Engineer: The target is a DUF1508 domain-containing protein from Oceanospirillales: MPFTFEISPAEQGLQHFRLLDGQGNTLILGGEYETKELTESVIQKVRVGSMMSQFIAKCATPDGGMFFVIKDESGTVLAKSELFENEMDFNNTLHKVRESACIAQISYS

The starting minibinder is: SNSDEEEEAKEEFQKKADKMSAKEVLEELKKIYKRFGSSVIRYAVLQLILKGGDKDTVKELAKVMSKKDQEKALKLADELLKNQ

This is the structural model for those sequences.
């Protein structure tokens, strides 16, 4: 199963997206947007940002958890990963996102 | 396979791409491929399509590529244009 950006309804008539792997696991989660068109435009920025290390920030929590975010040119966080407790899972997921987000198809649910 | 020079070239391109015509974007992306080779194919094809390019525009980009890289670029263009 290919990786997919899934756009779906959020609350209050908003839209959100997530990047899914081939098994349906969420790799990164976007924000909430007023329209599908705005959500799609953010996805295009995420595709570009996934290929540029300056748009990716690696973050840690005080208790040792790790996650990464993808930002736009202004530094606005567009999407964030789940929390990881070990570095290997963090690095593997970041690698998958960097290799696949560019080509992931958009689907609607 | 990303070098510091490759990342800098992408950053420089990002800063000016909005001010460039589609033809200027195409020519700049050819220069980036000539410098860095296969590692920038995905970036170059995506940027070209985001500027309004289609399969024929990607074929023009591909003219400066090796045969193997042309196949990669055209397959990628097919995948990206499916969302159009």
């Amino acid at each position: 199963m290919p990786f997919t950006f899934e756009i779906s309804p959020a609350e209050q008539g908003l839209q959100h997206f997530r990047l899914l792997d081939g098994q349906g696991n969420t790799l990164i989660l976007g924000g909430e947007y007023e329209t599908k068109e705005l959500t799609e435009s953010v996805i295009q920025k995420v595709r570009v940002g996934s290929m540029m290390s300056q748009f990716i920030a690696k973050c840690a929590t005080p208790d040792g958890g790790m996650f990464f975010v993808i930002k736009d040119e202004s530094g606005t966080v567009l999407a964030k990963s789940e929390l990881f407790e070990n570095e290997m899972d963090f690095n593997n997921t970041l690698h998958k996102v960097r290799e696949s987000a560019c080509i992931a198809q958009i689907s609607y649910s | 396979s990303n070098s510091d020079e490759e990342e800098e070239a992408k950053e420089e391109f990002q800063k000016k791409a909005d001010k460039m015509s589609a033809k200027e974007v195409l020519e700049e992306l050819k220069k980036i491929y000539k410098r860095f080779g296969s590692s920038v194919i995905r970036y170059a094809v995506l940027q070209l399509i985001l500027k309004g390019g289609d399969k024929d525009t990607v074929k023009e980009l591909a003219k400066v590529m090796s045969k193997k890289d042309q196949e990669k670029a055209l397959k990628l263009a097919d995948e990206l244009l499916k969302n159009q």

Analyst: Every structure and every effect on binding discussed here is computed, not measured.

Engineer: The first candidate is Leu80Lys, in binder helix 5, where the leucine grazes target Arg47, Cys102 and Ile103. Would that make the binder better?

Analyst: Probably not; it looks worse, and no reliable bound arrangement emerges. A charge may be a poor substitute for a nonpolar side chain beside target Cys102 and Ile103. The starting sequence remains the working design.

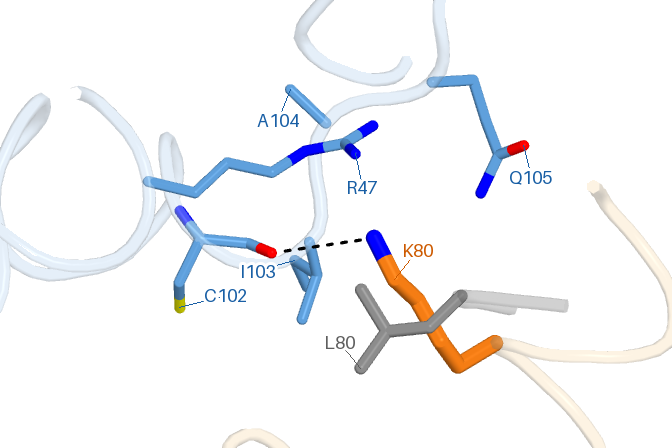
Binder swap Leu80Lys, with the old side chain gray, the new one orange, and target residues including Arg47, Cys102 and Ile103 blue. Throughout, dashed lines are the polar contacts of just the one model drawn; the description keeps to bonds found in a majority of the models.

Engineer: Binder Glu7 hydrogen-bonds to target Ser53, Glu11 rests against target Gln54, and Tyr43 lies on target Met51 and Met52. With Glu7His, Glu11Asp and Tyr43Lys, would predicted binding suffer?

Analyst: Yes, it is expected to suffer, and the binder's placement becomes uncertain. Lysine seems ill suited to two greasy methionines, though any of the three swaps could be responsible.

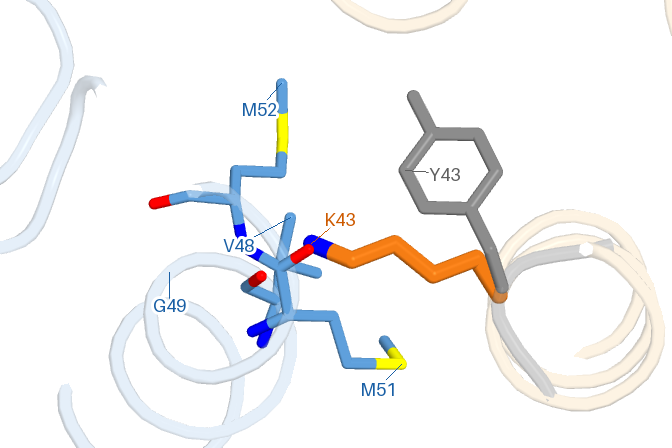
Tyr43Lys, overlaid on the earlier pose, near target Val48, Met51 and Met52.

Engineer: Does modelled binding get worse or better with only Tyr43Val, replacing the ring on those methionines?

Analyst: Worse, most likely, with no dependable docking. Valine is nonpolar but short, which suggests that this helix 3 position needs the reach or broad face of a ring.

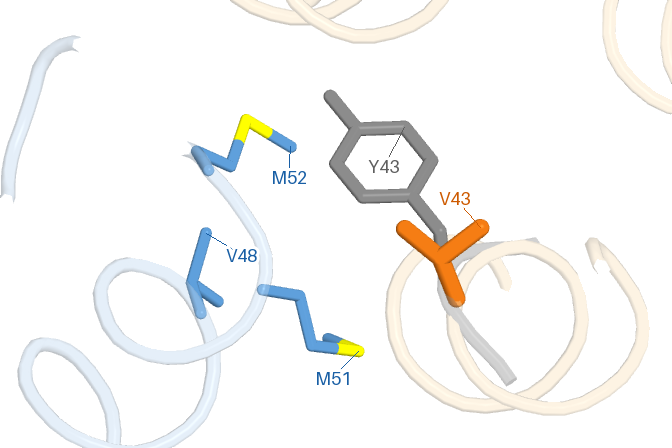
Tyr43Val beside target Val48, Met51 and Met52.

Engineer: Take Glu11Asn, Glu79Lys and Leu80Ala. Binder Glu11 meets target Gln54, Glu79 brushes target Gln105, and Leu80 skims the target patch around Cys102. Do these undermine the working design?

Analyst: Yes, they are predicted to undermine it. The complex is too uncertain to read contacts from. Alanine may remove useful nonpolar bulk, but its effect isn't isolated.

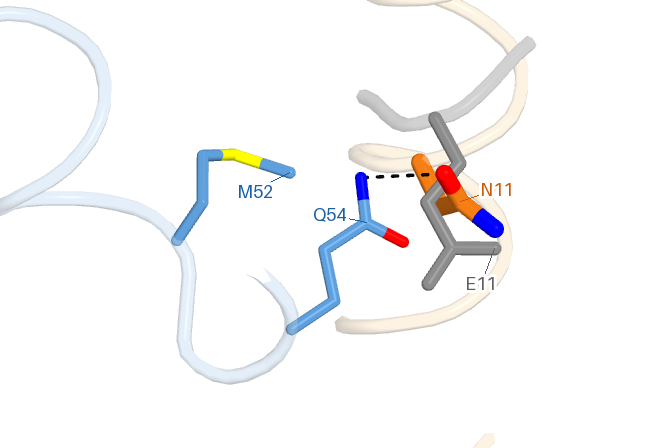
Glu11Asn next to target Met52 and Gln54.

Engineer: Would Glu11Arg, Gln14Ser and Leu46Pro improve the binder? The old residues contact target Gln54, Met52, and the Arg47–Val48 pair, respectively.

Analyst: Probably not; it looks worse and finds no convincing fit. Proline lacks the backbone hydrogen that a helix relies on, so a distorted helix 3 is one plausible cause.

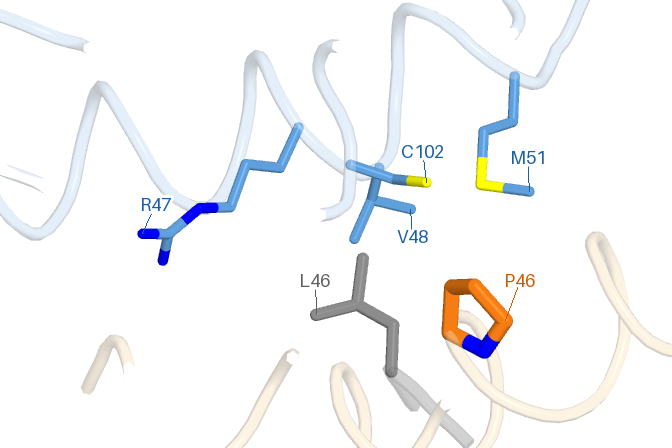
Leu46Pro among target Arg47, Val48, Met51 and Cys102.

Engineer: Binder Arg42 forms a salt bridge with target Glu99 and touches target Cys102. If Arg42Ile came with Glu7Tyr and Tyr43Glu, at the contacts with target Ser53 and the methionines, would predicted binding suffer?

Analyst: Yes, the prediction is weaker binding, with no trustworthy placement. Isoleucine cannot keep the salt bridge, and glutamate would put a charge on a nonpolar patch. Either could contribute.

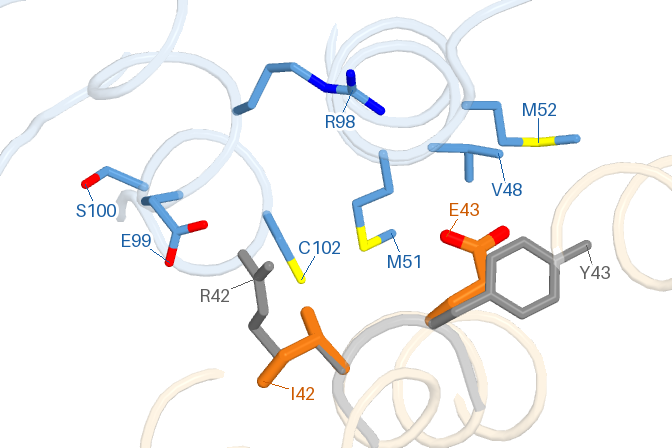
Arg42Ile and Tyr43Glu, overlaid on the earlier pose, with target Met51, Met52, Glu99 and Cys102.

Engineer: Is modelled binding worse or better with Glu7Phe, Glu11Trp and Leu50Phe? The original residues meet target Ser53, Gln54 and Gln44, in that order.

Analyst: Worse, most likely, and the bound geometry is unresolved. Phenylalanine cannot make the side-chain hydrogen bonds of binder Glu7, and three large rings may crowd the interface.

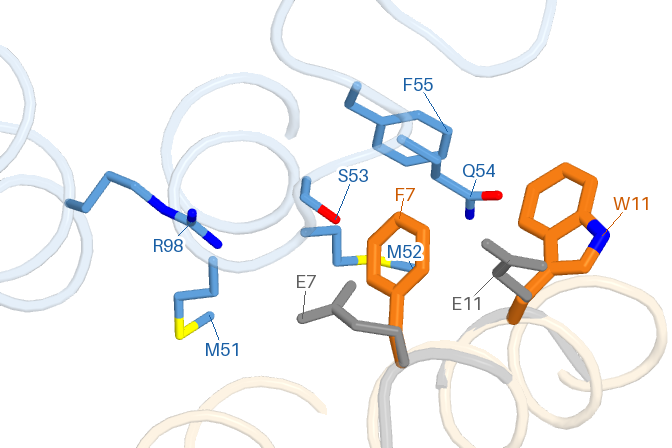
Glu7Phe and Glu11Trp, superimposed on the earlier pose, near target Met52, Ser53, Gln54 and Phe55.

Engineer: Does Glu11Leu alone, replacing the helix 1 glutamate against target Gln54, undermine what the working design does well?

Analyst: No, it builds on it, with a large predicted gain. Leu11 keeps the contact with target Gln54 and adds target Met52 and Phe55. Binder Glu7 also settles against target Ser53, and its backbone hydrogen-bonds to target Gln54. Leucine probably covers a hydrophobic patch that the charged glutamate suited poorly. This becomes the working design.

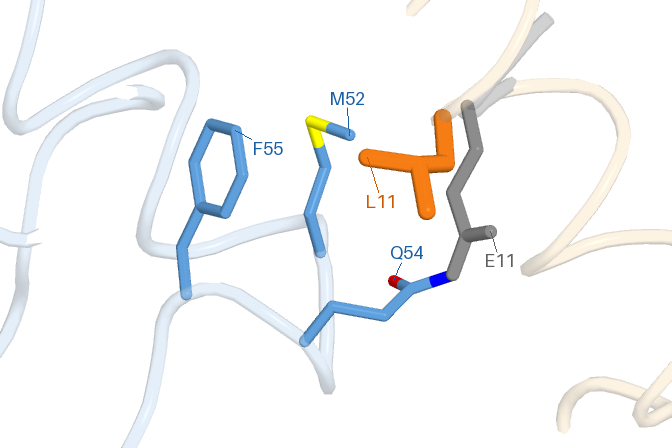
Glu11Leu with target Met52, Gln54 and Phe55.

Engineer: Binder Lys10 hydrogen-bonds to the target's Met51 backbone and touches its Met52. Leu46 sits against target Arg47, Val48, Met51 and Cys102, and Leu50 against target Gln44. Would Lys10Ile, Leu46Gln and Leu50Phe make the binder better?

Analyst: Probably not; it looks far worse, without a credible docked structure. Losing the lysine's hydrogen bond and putting a polar amide in a largely nonpolar site are both possible reasons.

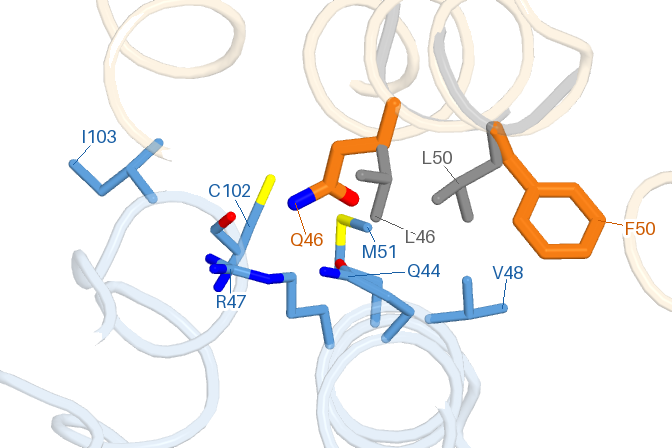
Leu46Gln and Leu50Phe, overlaid on the earlier pose, near target Gln44, Arg47, Val48 and Met51.

Engineer: If Tyr43Phe removed the hydroxyl from the ring on the target methionines, would predicted binding suffer?

Analyst: No, it is expected to hold about steady. Phe43 still lies on target Met51 and Met52. Given the valine result, the ring seems to matter and the hydroxyl seems dispensable. The working design keeps tyrosine.

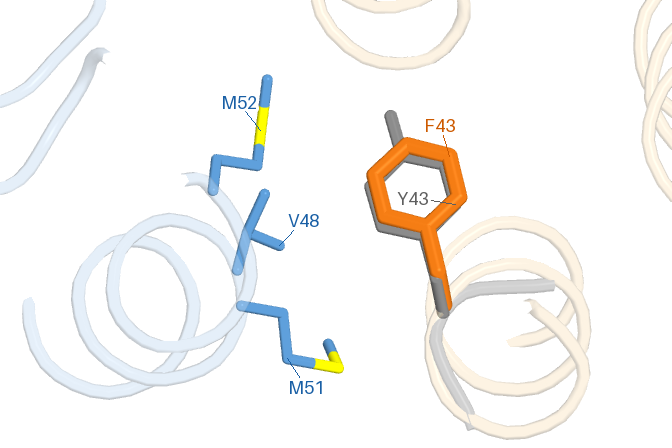
Tyr43Phe beside target Val48, Met51 and Met52.

Engineer: Now combine Tyr43Phe with Gln14Arg and Arg42Glu. Binder Gln14 touches target Met52 and Phe55, while Arg42 pairs with target Glu99. Is computed binding worse or better?

Analyst: Much worse, most likely, and no clear binding mode appears. Tyr43Phe was neutral alone, so suspicion falls on the other two. Arg42Glu in particular would turn attraction to target Glu99 into repulsion.

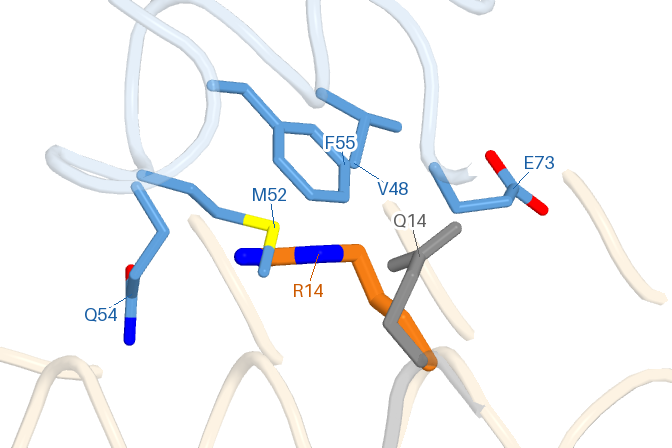
Gln14Arg, superimposed on the earlier pose, near target Met52, Phe55 and Glu73.

Engineer: Binder Gln47 grazes target Val48, and Lys82 grazes target Gln105. Asn83 contacts target Gln105 and Ile106, hydrogen-bonding to the latter's backbone. Do Gln47Trp, Lys82Met and Asn83Arg undermine the working design?

Analyst: Yes, severely, according to the prediction, which cannot place the binder reliably. Arginine may fail to reproduce the amide's hydrogen bond, or tryptophan may be too bulky.

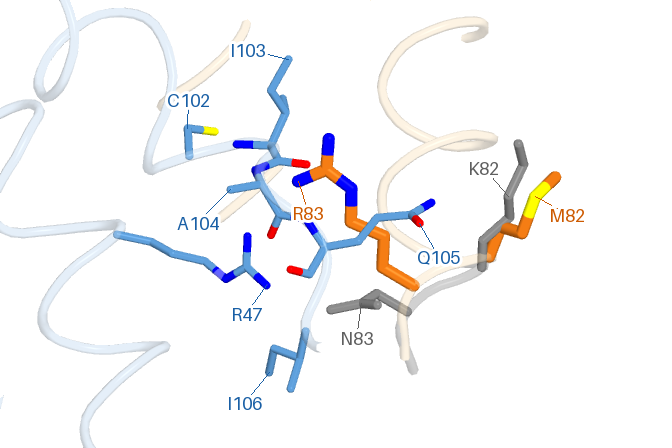
Asn83Arg and Lys82Met, overlaid on the earlier pose, with target Ile103, Gln105 and Ile106.

Engineer: Would Glu8Leu make the binder better? That helix 1 glutamate only brushes target Gln54.

Analyst: Probably not; it looks worse. Leu8 makes no lasting target contact, and the hydrogen bond from the binder's Glu7 backbone to target Gln54 disappears. Unlike Leu11, this leucine apparently has no nonpolar patch to cover.

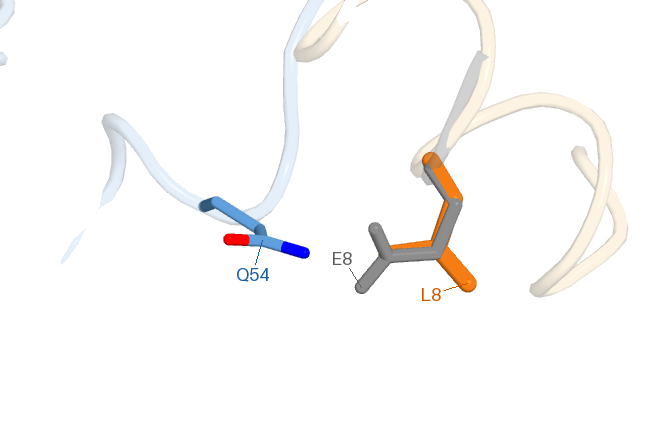
Glu8Leu near target Gln54.

Engineer: Consider Glu7Asn, Gln14Tyr and Lys82Ser. Binder Glu7 bonds to target Ser53 and Gln54, Gln14 leans on target Met52 and Phe55, and Lys82 skims target Gln105. Would modelled binding suffer?

Analyst: Yes, it is predicted to suffer greatly, leaving the docking in doubt. Asparagine may be too short to reach target Ser53, and tyrosine may crowd its neighbours, but the effects can't be separated.

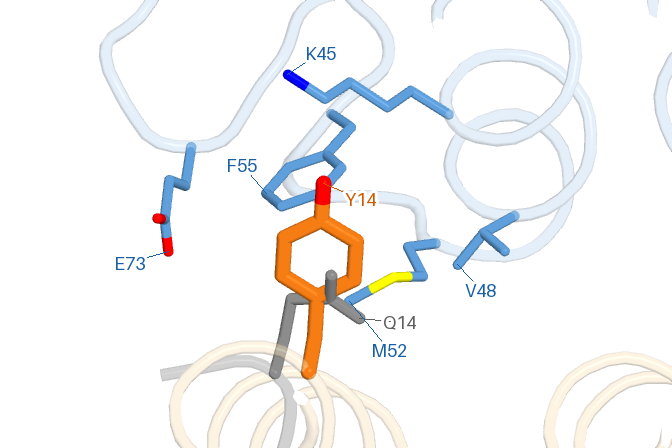
Gln14Tyr among target Val48, Met52, Phe55 and Glu73.

Engineer: Binder Leu11 and Gln14 share target Met52 and Phe55, while Asp18 sits near the like charge of target Glu73. Does predicted binding get worse or better with Leu11Met, Gln14Trp and Asp18Arg?

Analyst: Far worse, most likely. Met11 keeps leucine's partners, Trp14 adds target Glu73, and Arg18 forms a salt bridge with that glutamate. Binder Asn83 stops packing against target Ile106, but the contacts don't explain so large a drop.

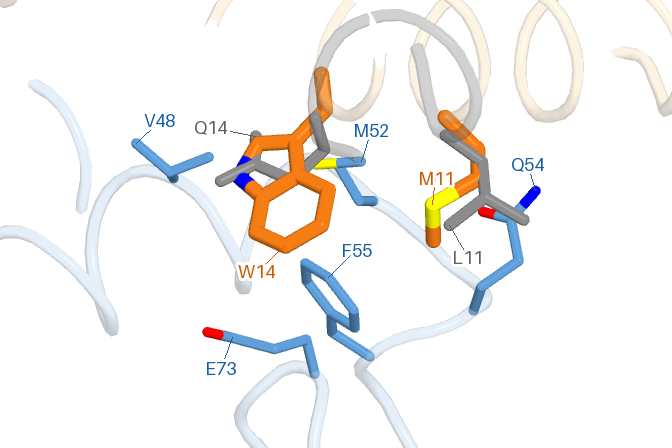
Gln14Trp and Leu11Met with target Met52, Gln54, Phe55 and Glu73.

Engineer: Suppose Asp18Arg, near target Glu73, comes with Leu80Asp and Gln84Asp. Binder Leu80 lightly touches target Arg47 and Cys102, and the terminal Gln84 grazes target Gln44. Does that undermine the working design?

Analyst: Yes, it looks far worse, and the binder docks differently. Asp80 forms a salt bridge with target Arg98, Arg18 just reaches target Met1, and Asp84 has no stable partner. The new charges may favor another arrangement at the expense of the original interface.

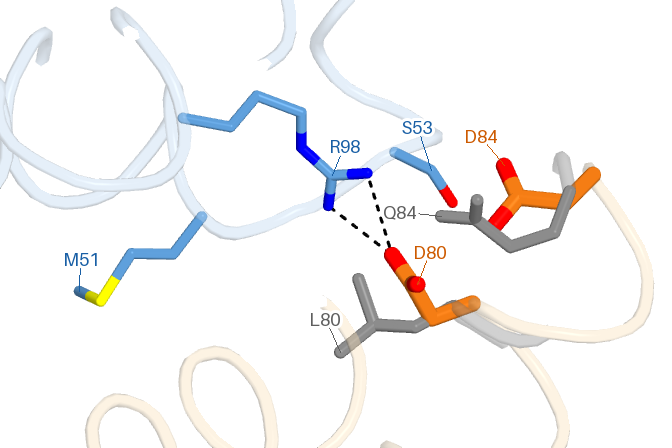
Leu80Asp and Gln84Asp, with the old binder laid onto the new pose, and target Met51, Ser53 and Arg98.

Engineer: Would Ala22Leu, Glu79Ile and Asn83Gln improve the binder? Ala22, in helix 2, has no regular target contact, Glu79 brushes target Gln105, and Asn83 engages target Gln105 and Ile106.

Analyst: Probably, yes. Gln83 keeps the contact with target Gln105 and the hydrogen bond to the target's Ile106 backbone. Ile79 lightly touches target Ile103 and Gln105, and Leu22 still has no steady partner. A more nonpolar surface near target Ile103 may help, but the contacts change little and no single swap can take the credit. All three join Leu11 in the working design.

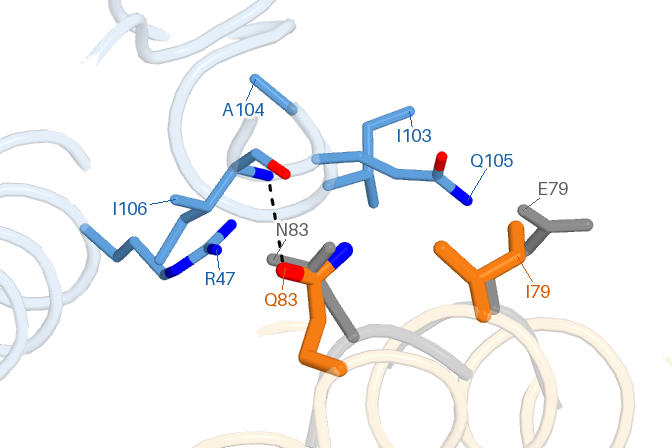
Asn83Gln and Glu79Ile beside target Ile103, Gln105 and Ile106.

Engineer: Binder Ser3 has no consistent target contact, Gln14 now meets target Met52, Phe55 and Glu73, and Tyr43 covers the target methionines. With Ser3Glu, Gln14Phe and Tyr43Phe, would predicted binding suffer?

Analyst: Yes, it is expected to suffer. Phe14 adds target Val48, Phe43 keeps the methionines, and Glu3 stays unengaged. However, binder Lys10 loses its packing against target Met52 and sits near the like charge of target Arg98. The ring at position 14 may displace that lysine, though this swap isn't isolated.

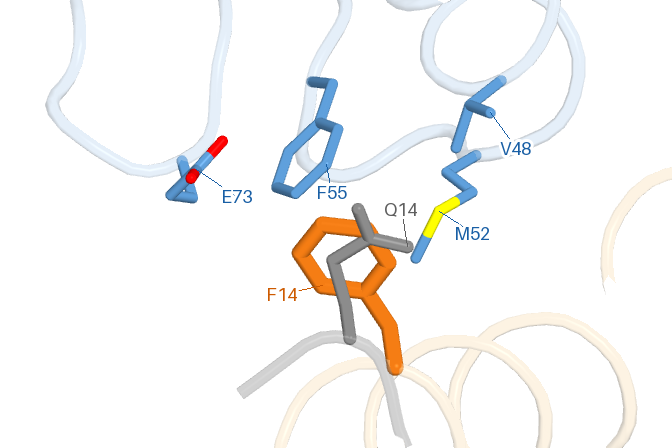
Gln14Phe among target Val48, Met52, Phe55 and Glu73.

Engineer: Which design comes out best overall?

Analyst: The one carrying Glu11Leu, Ala22Leu, Glu79Ile and Asn83Gln. It is predicted to be far better than the start, with a confidently modelled interface.

Its sequence is: SNSDEEEEAKLEFQKKADKMSLKEVLEELKKIYKRFGSSVIRYAVLQLILKGGDKDTVKELAKVMSKKDQEKALKLADILLKQQ

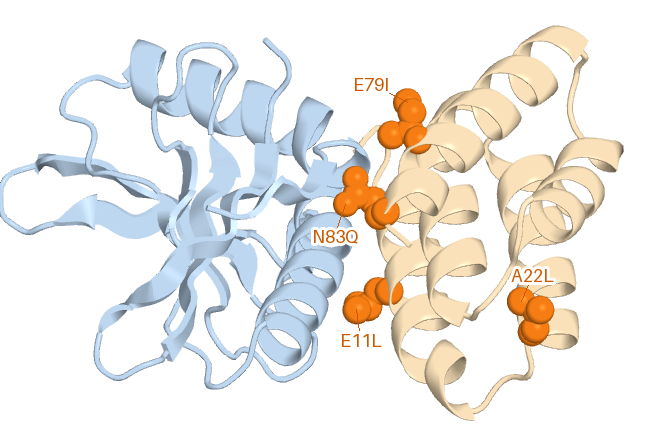
The whole final complex, with the target pale blue, the binder pale orange, and side chains that differ from the start as orange spheres.

Engineer: What does this target want from a binder?

Analyst: The predictions favor nonpolar cover over target Met51, Met52 and Phe55. Leucine at binder position 11 gives the clearest gain, and position 43 does best with an aromatic ring, either tyrosine or phenylalanine. Binder Leu46, Leu50 and Leu76 extend the packing to target Val48, Gln44 and Ile103, respectively.

Around that core, they favor keeping the binder's polar anchors: Glu7 at target Ser53, Lys10 at the target's Met51 backbone, Arg42 at target Glu99, and an amide at position 83 for the target's Ile106 backbone. Glutamine also looks safest at binder position 14. These preferences are less certain, because they rest on contacts and combined swaps.

The predictions argue against a small side chain at binder position 43, a charge at 80, and leucine at 8, where it has nothing to cover. More tentatively, they disfavor a charge at 43, proline or a polar residue at 46, and large rings at 14. Extra contacts or a new salt bridge do not by themselves mean better predicted binding.